Biochemist: A tryptophan sits among the helices of this site, with both hydrophobic and charged neighbours. The target is a Brevundimonas transcriptional regulator with an XRE-family HTH domain, and the binder is a nanobody.

Target sequence: MSDEPTASDLLKAAIGERLMIWRLALRMSRESVARKADVSVDYVYRLEQGWEDPTVTTLHALALALETNLHELLEVSGEELGLAADNAAKMRPV

Starting nanobody: QVQLVESGGGLVQAEGSLRLSCLVSGDVYDLNLVGWYRQAPGKQREFVARIIGDIRIEYADSVRGRFTISKDNSKKTLYLQMGSLQPEDTAVYYCRLRGSGSYWGQGTQVTVSS

The predicted pose of the binder on its target:
Amino acid sequence: MSDEPTASDLLKAAIGERLMIWRLALRMSRESVARKADVSVDYVYRLEQGWEDPTVTTLHALALALETNLHELLEVSGEELGLAADNAAKMRPV
Amino acid sequence: QVQLVESGGGLVQAEGSLRLSCLVSGDVYDLNLVGWYRQAPGKQREFVARIIGDIRIEYADSVRGRFTISKDNSKKTLYLQMGSLQPEDTAVYYCRLRGSGSYWGQGTQVTVSS
């Protein structure tokens, strides 16, 4: 069993965090976003935790629900990915 | 009836500094999702910097390390401190507020001479 997050795991975590902070900045509930994007509330939660690999069309629906576009929503820098990797490494038990 | 008014633009020599301000007036709850954008002549408007909630600050790669975005919620003011300015930074700079609507300022010209 692997102790290290994959590049895919890091990307999903970064996107999930971005979805969450964007939603919170707009003062939107997960229920409101889910309704507008036509997905379940649980799915929004799992996306925010980095546990889901969304399709491009699902991300587009989420961007519209968050009153933004894919370009803004997916603007994830290499620095953000580096911070996610560092956090994951530091949270591993010794 | 929300208005955004930029100030602090002007002419500056390369390697110089400027501080832009954006005063937000009207029926606004907070500055939760705010940012700066710029548009050079003949180019599309591009992202410069943004603050997302009180949690995340983001910069375009071209300005990272040279520009600093900040805000003062009590004064309803957004700032952009611009250092190490280069001629390529010449543009009209716009502030933007999102939340209970999408609002743009009228823009302030920044011109960097070599």
């Amino acid at each position: 069993m692997s102790d290290e997050p994959t590049a895919s795991d890091l990307l999903k975590a970064a996107i999930g965090e971005r979805l969450m902070i964007w939603r919170l900045a707009l003062r939107m509930s997960r229920e409101s976003v889910a309704r507008k994007a036509d997905v379940s509330v649980d799915y929004v939660y799992r996306l925010e935790q980095g546990w889901e690999d969304p399709t491009v069309t699902t991300l587009h629906a989420l961007a519209l629900a968050l009153e933004t576009n894919l370009h803004e929503l997916l603007e994830v820098s290499g620095e953000e990915l580096g911070l996610a990797a560092d956090n994951a490494a530091k949270m591993r038990p010794v | 009836q929300v208005q955004l008014v930029e100030s602090g633009g002007g002419l500056v020599q390369a390697e110089g500094s400027l501080r832009l301000s954006c005063l937000v007036s009207g029926d606004v709850y907070d500055l939760n999702l705010v940012g700066w954008y710029r548009q050079a002549p003949g180019k599309q408007r591009e992202f410069v910097a943004r603050i997302i909630g009180d949690i995340r600050i983001e910069y375009a790669d071209s300005v990272r390390g040279r520009f600093t975005i900040s805000k003062d919620n009590s004064k309803k003011t957004l700032y952009l401190q611009m250092g190490s300015l280069q001629p390529e930074d010449t543009a009209v700079y716009y502030c933007r507020l999102r939340g209970s609507g999408s609002y743009w300022g009228q823009g302030t010209q920044v011109t960097v001479s070599s």

How do they meet?

Structural biologist: Every structure and outcome here is predicted, and nothing comes from binding measurements. Numbering runs sequentially along each chain, without an antibody scheme. The tryptophan is the target's W22, which forms a hydrophobic patch with I21 and L26. The binder covers it with L33, I52 and I55, while binder arginines pair with surrounding target glutamates. The best design so far serves as the template for each substitution.

Biochemist: What does R to S at position 56, in CDR2, do?

Structural biologist: Computed binding goes down. The binder's R56 lies against the target's I21 and forms salt bridges with its E17 and E80. Serine still touches I21, but it is short and neutral, and losing the charge pairing probably explains the drop. The starting nanobody remains the template.

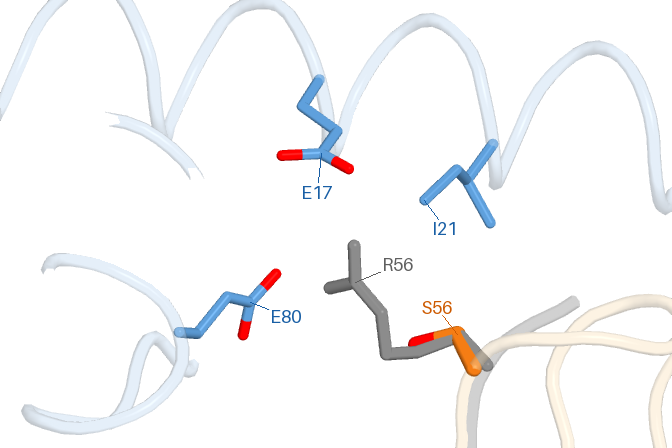
R to S at position 56 is shown with the old side chain gray, the new one orange, and target E17, I21 and E80 blue. These views use one predicted model apiece and draw its polar contacts as dashes; the discussion ignores those that don't recur across predictions.

Biochemist: And R to I at position 98, in CDR3?

Structural biologist: Predicted affinity increases, and this design becomes the template. The arginine hydrogen bonds to target T68 and the backbone of E67, and pairs with E72. Isoleucine instead rests against target W22 and E67. Elsewhere, binder S100 gains a backbone hydrogen bond to E67, and binder E58 meets target E80 as R56 loses its bridge there. A compact, nonpolar side chain may let CDR3 settle better against the target.

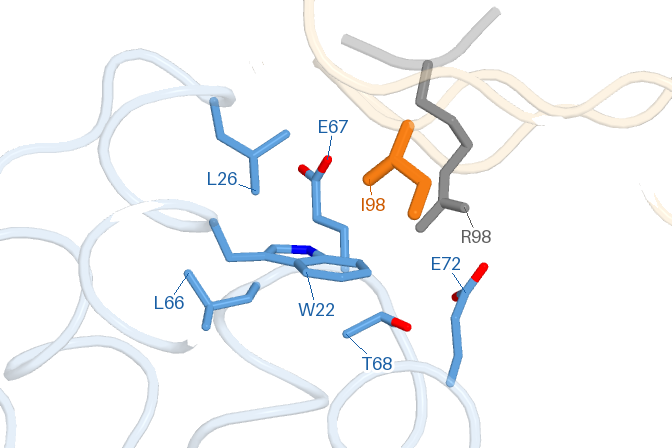
R to I at position 98 is shown with target W22, E67, T68 and E72.

Biochemist: What about R to F at position 56 together with I to M at position 98?

Structural biologist: Computed binding goes down sharply, so neither is kept. In the template, R56 contacts target E17 and I21, and I98 contacts target W22 and E67. The new design cannot be placed reliably on the target, leaving no contacts to compare, and I cannot divide the blame between the substitutions.

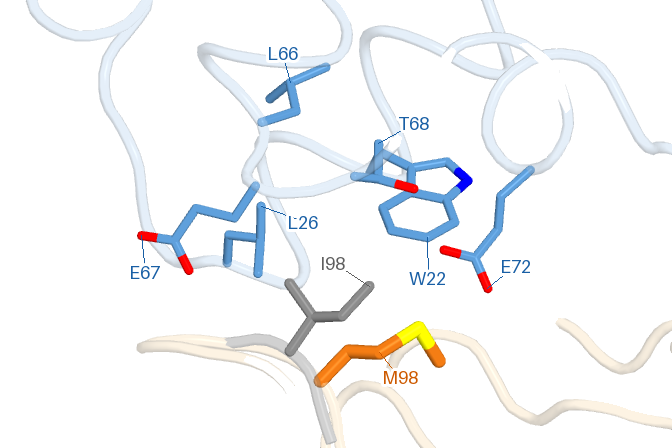
I to M at position 98 is shown with target W22, L26 and E67.

Biochemist: In CDR1, how does N to V at position 32 fare?

Structural biologist: There is a large decrease in predicted affinity. The binder's N32 hydrogen bonds to the backbone of target A25. Valine still touches A25, but its side chain has no polar group to make that bond, which is the likely cost. The template keeps asparagine.

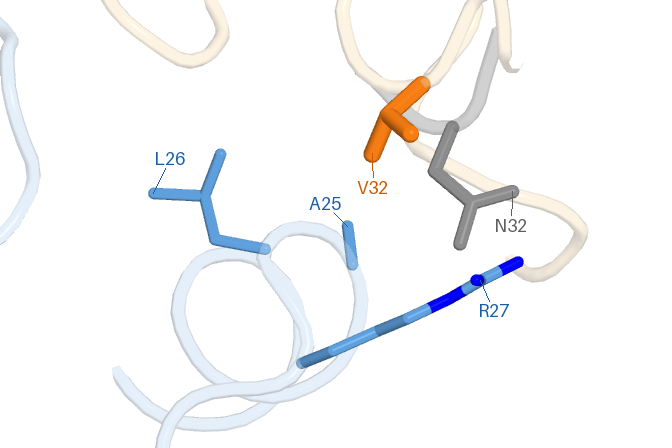
N to V at position 32 is shown with target A25, L26 and R27.

Biochemist: What happens with G to Y at position 101, in CDR3?

Structural biologist: Computed binding goes down, and glycine stays. Either residue only grazes target E67, so the ring adds little, while neighbouring binder S100 loses its backbone hydrogen bond to E67. The bulk may disturb how the loop lies.

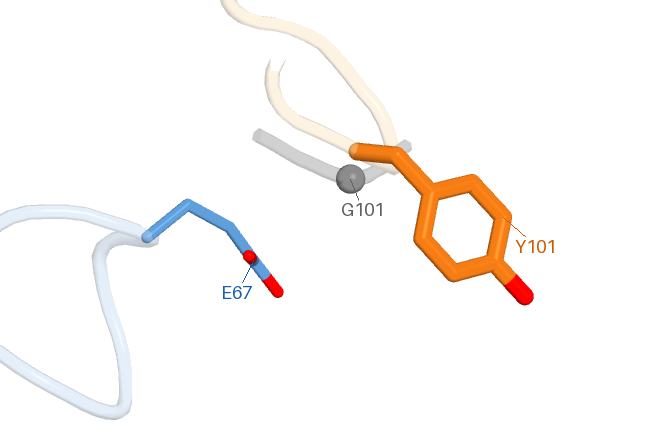
G to Y at position 101 is shown with target E67.

Biochemist: And G to N at position 99, in the same loop?

Structural biologist: Predicted affinity decreases, leaving the template unchanged. The binder's G99 makes a backbone hydrogen bond to target E67, whereas asparagine hardly reaches that residue. Glycine allows backbone shapes that other residues resist, and the loop may need that freedom.

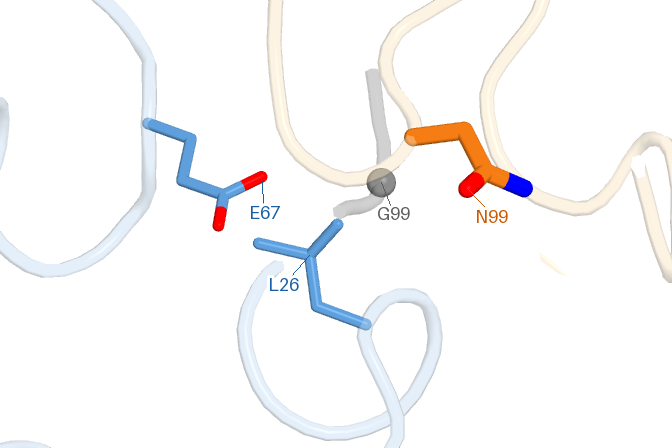
G to N at position 99 is shown with target L26 and E67.

Biochemist: Back in CDR2, what follows from I to T at position 52?

Structural biologist: Computed binding goes down a long way. The binder's I52 nestles against target I21 and W22. The smaller, more polar threonine retains only I21, and binder I55 loses its own contact with I21. The hydrophobic patch seems less well covered, and the template keeps isoleucine.

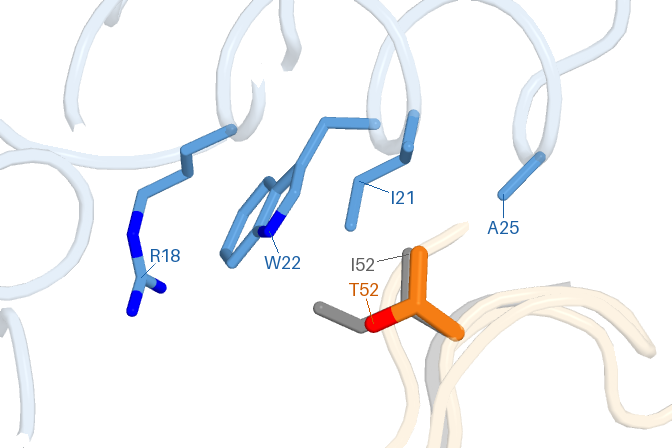
I to T at position 52 is shown with target I21 and W22.

Biochemist: What about I to W at position 52?

Structural biologist: Predicted affinity decreases steeply here too, so I52 stays. No trustworthy arrangement of the complex emerges, and contacts cannot explain the result. Tryptophan may simply be too large for the space beside target I21 and W22.

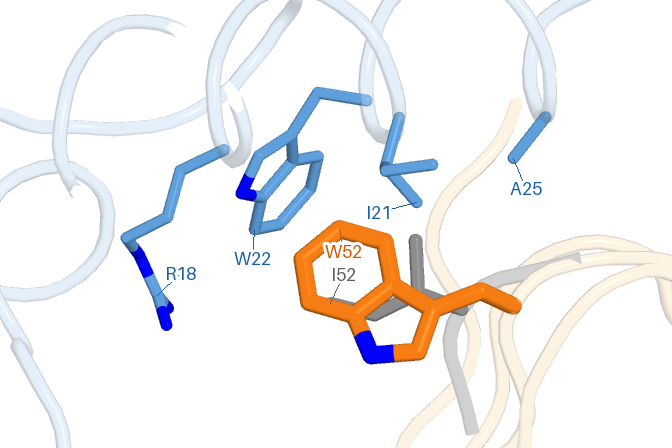
I to W at position 52 is shown with target R18, I21, W22 and A25.

Biochemist: How does I to Y at position 55, also in CDR2, turn out?

Structural biologist: Computed binding goes up. Isoleucine touches only target I21, while tyrosine extends to L24 as well. Covering more of this helix's nonpolar face plausibly outweighs a new close approach between the positive charges of binder R56 and target R18. The template now carries Y55 along with I98.

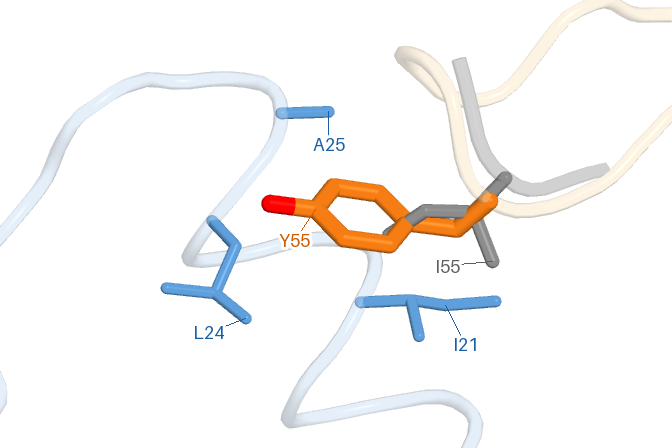
I to Y at position 55 is shown with target I21, L24 and A25.

Biochemist: What comes of L to I at position 33, in CDR1, with S to G at position 100, in CDR3?

Structural biologist: Together they increase predicted affinity, and both enter the template. I33 keeps leucine's contacts with target W22 and L26 and adds A25. G100 makes the same backbone hydrogen bond to target E67 as serine. Binder N32 now also meets target L26, and binder Y55 reaches A25. The fit looks snugger, though neither substitution can take the credit alone.

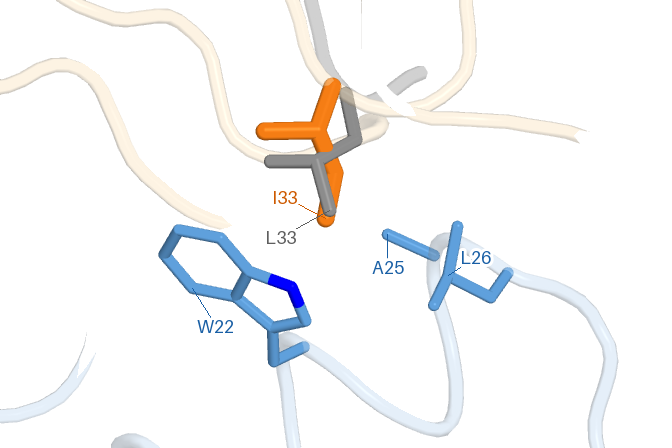
L to I at position 33 is shown with target W22, A25 and L26.

Biochemist: And I to L at position 33, combined with E to D at position 58 in CDR2?

Structural biologist: With that pair, computed binding goes down. Binder residues 33 and 55 lose touch with target A25, binder N32 leaves target L26, and binder G101 loses a backbone hydrogen bond to target E67. The shorter D58 preserves the salt bridge with target R18, and binder D61 gains a hydrogen bond to target S77. Looser packing could be responsible, but the substitutions are not separated. I33 and E58 stay.

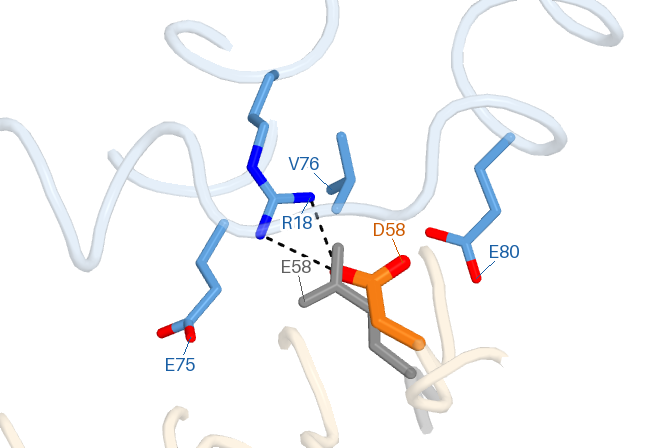
E to D at position 58 is shown with target R18 and E80.

Biochemist: What does I to V at position 98 do?

Structural biologist: Predicted affinity is essentially unchanged, and the template retains I98. Valine, a carbon shorter, stays against target E67 but no longer reaches W22. That suggests touching the tryptophan is not the main reason isoleucine does better than arginine here.

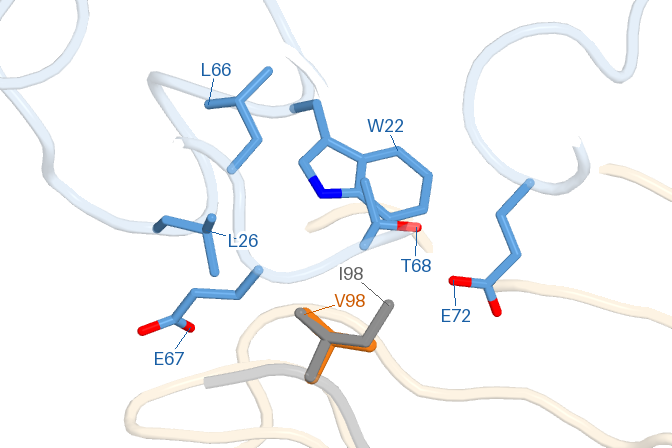
I to V at position 98 is shown with target W22 and E67.

Biochemist: How about N to E at position 32?

Structural biologist: Computed binding goes down greatly, so N32 remains. Glutamate touches target A25 without asparagine's hydrogen bond to its backbone, and the nanobody shifts. Binder I33 and I98 find new hydrophobic contacts, but binder D30 loses its salt bridge with target R27, I33 leaves target L26, and Y55 leaves target I21. Like valine, charged glutamate has no side-chain hydrogen to donate, which points to the amide as the important feature.

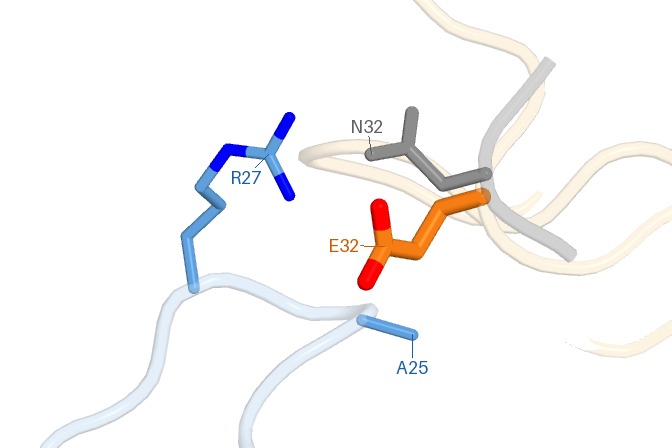
N to E at position 32 is shown with target A25 and R27, the old binder overlaid on the new pose.

Biochemist: What is the result of G to W at position 99?

Structural biologist: It decreases predicted affinity, and glycine is kept. In this template G99 only brushes target L26 and E67, and tryptophan does no more. Meanwhile binder N32 loses its packing against L26, as does binder R96 against target E72. As with asparagine, a side chain here may unsettle the loop.

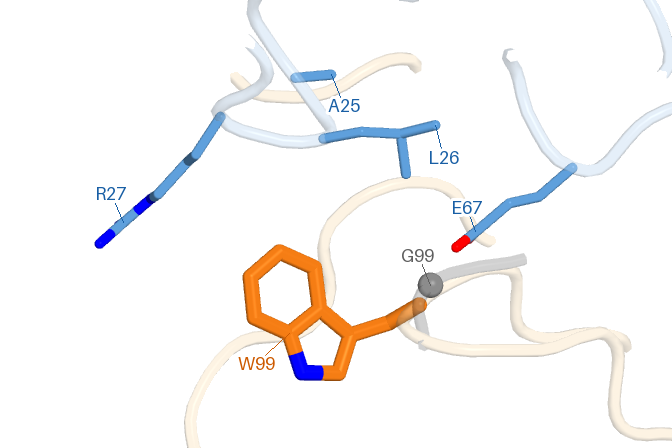
G to W at position 99 is shown with target L26 and E67.

Biochemist: And R to Y at position 56?

Structural biologist: Computed binding goes down. In this template R56 bridges to target E17 and E80, while tyrosine keeps only the contact with I21. Its binder neighbour Y55 also comes away from target I21, L24 and A25. Taken with serine, this suggests the position prefers a long, positive side chain. R56 stays.

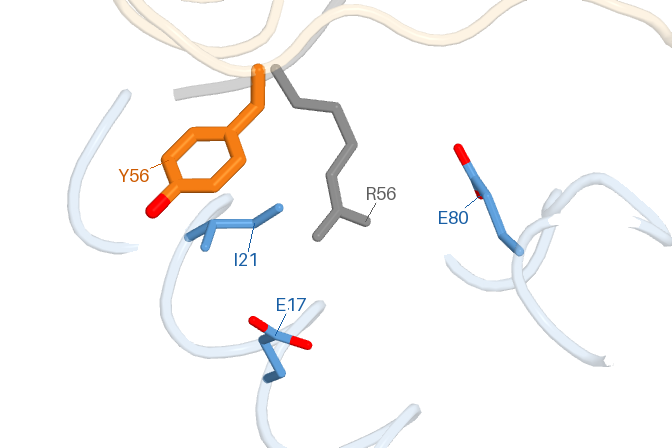
R to Y at position 56 is shown with target E17, I21 and E80.

Biochemist: What happens with I to F at position 52?

Structural biologist: Predicted affinity decreases, and the template stands. Phenylalanine keeps isoleucine's contacts with target I21 and W22 and adds A25, but binder R50 stops resting on W22, and binder R96 loses its packing against target E72. The ring probably crowds the interface, so an added contact need not mean a better fit.

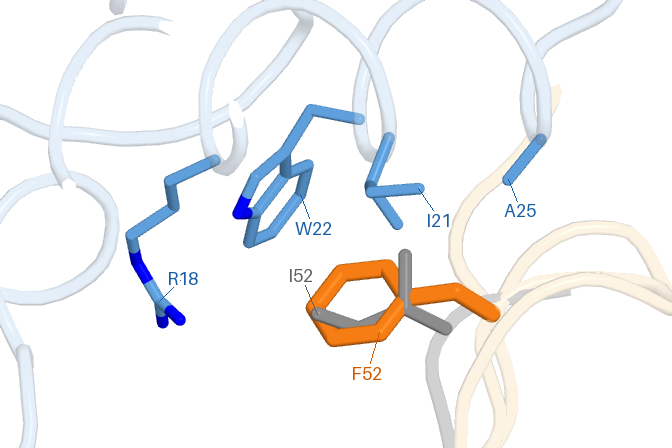
I to F at position 52 is shown with target I21, W22 and A25.

Biochemist: Which design is best overall?

Structural biologist: The one combining L to I at position 33, I to Y at position 55, R to I at position 98 and S to G at position 100. Its predicted affinity is far above that of the starting nanobody, and its interface is modelled with confidence.

Its sequence: QVQLVESGGGLVQAEGSLRLSCLVSGDVYDLNIVGWYRQAPGKQREFVARIIGDYRIEYADSVRGRFTISKDNSKKTLYLQMGSLQPEDTAVYYCRLIGGGSYWGQGTQVTVSS

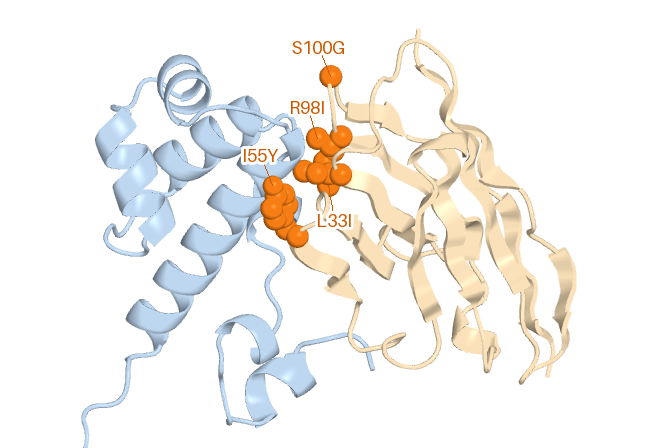
The whole final complex is shown with the target pale blue, the binder pale orange, and side chains that differ from the start as orange spheres.

Biochemist: So what does this target want from a binder?

Structural biologist: The predictions favor closely fitted hydrophobic cover over the target's I21, W22, L24, A25 and L26. On the binder, that means isoleucine at 52, tyrosine at 55, and isoleucine at 33, whose benefit appears in combination with G100. Position 98 takes isoleucine or valine about equally well.

Around that core, they favor binder N32 for its hydrogen bond to the target backbone, R56 facing target E17 and E80, and glycines at 99 to 101 that bring the CDR3 backbone alongside target E67. Binder D30, R50, E58 and R96 form salt bridges with target R27, E75, R18 and E72 respectively, and framework Y37 and F47 meet target E72 and E75, though no design isolates their contributions.

The predictions argue against shrinking position 52 to threonine or enlarging it to an aromatic, removing the hydrogen bond donor at 32, giving up the positive charge at 56, and adding bulk at 99 or 101.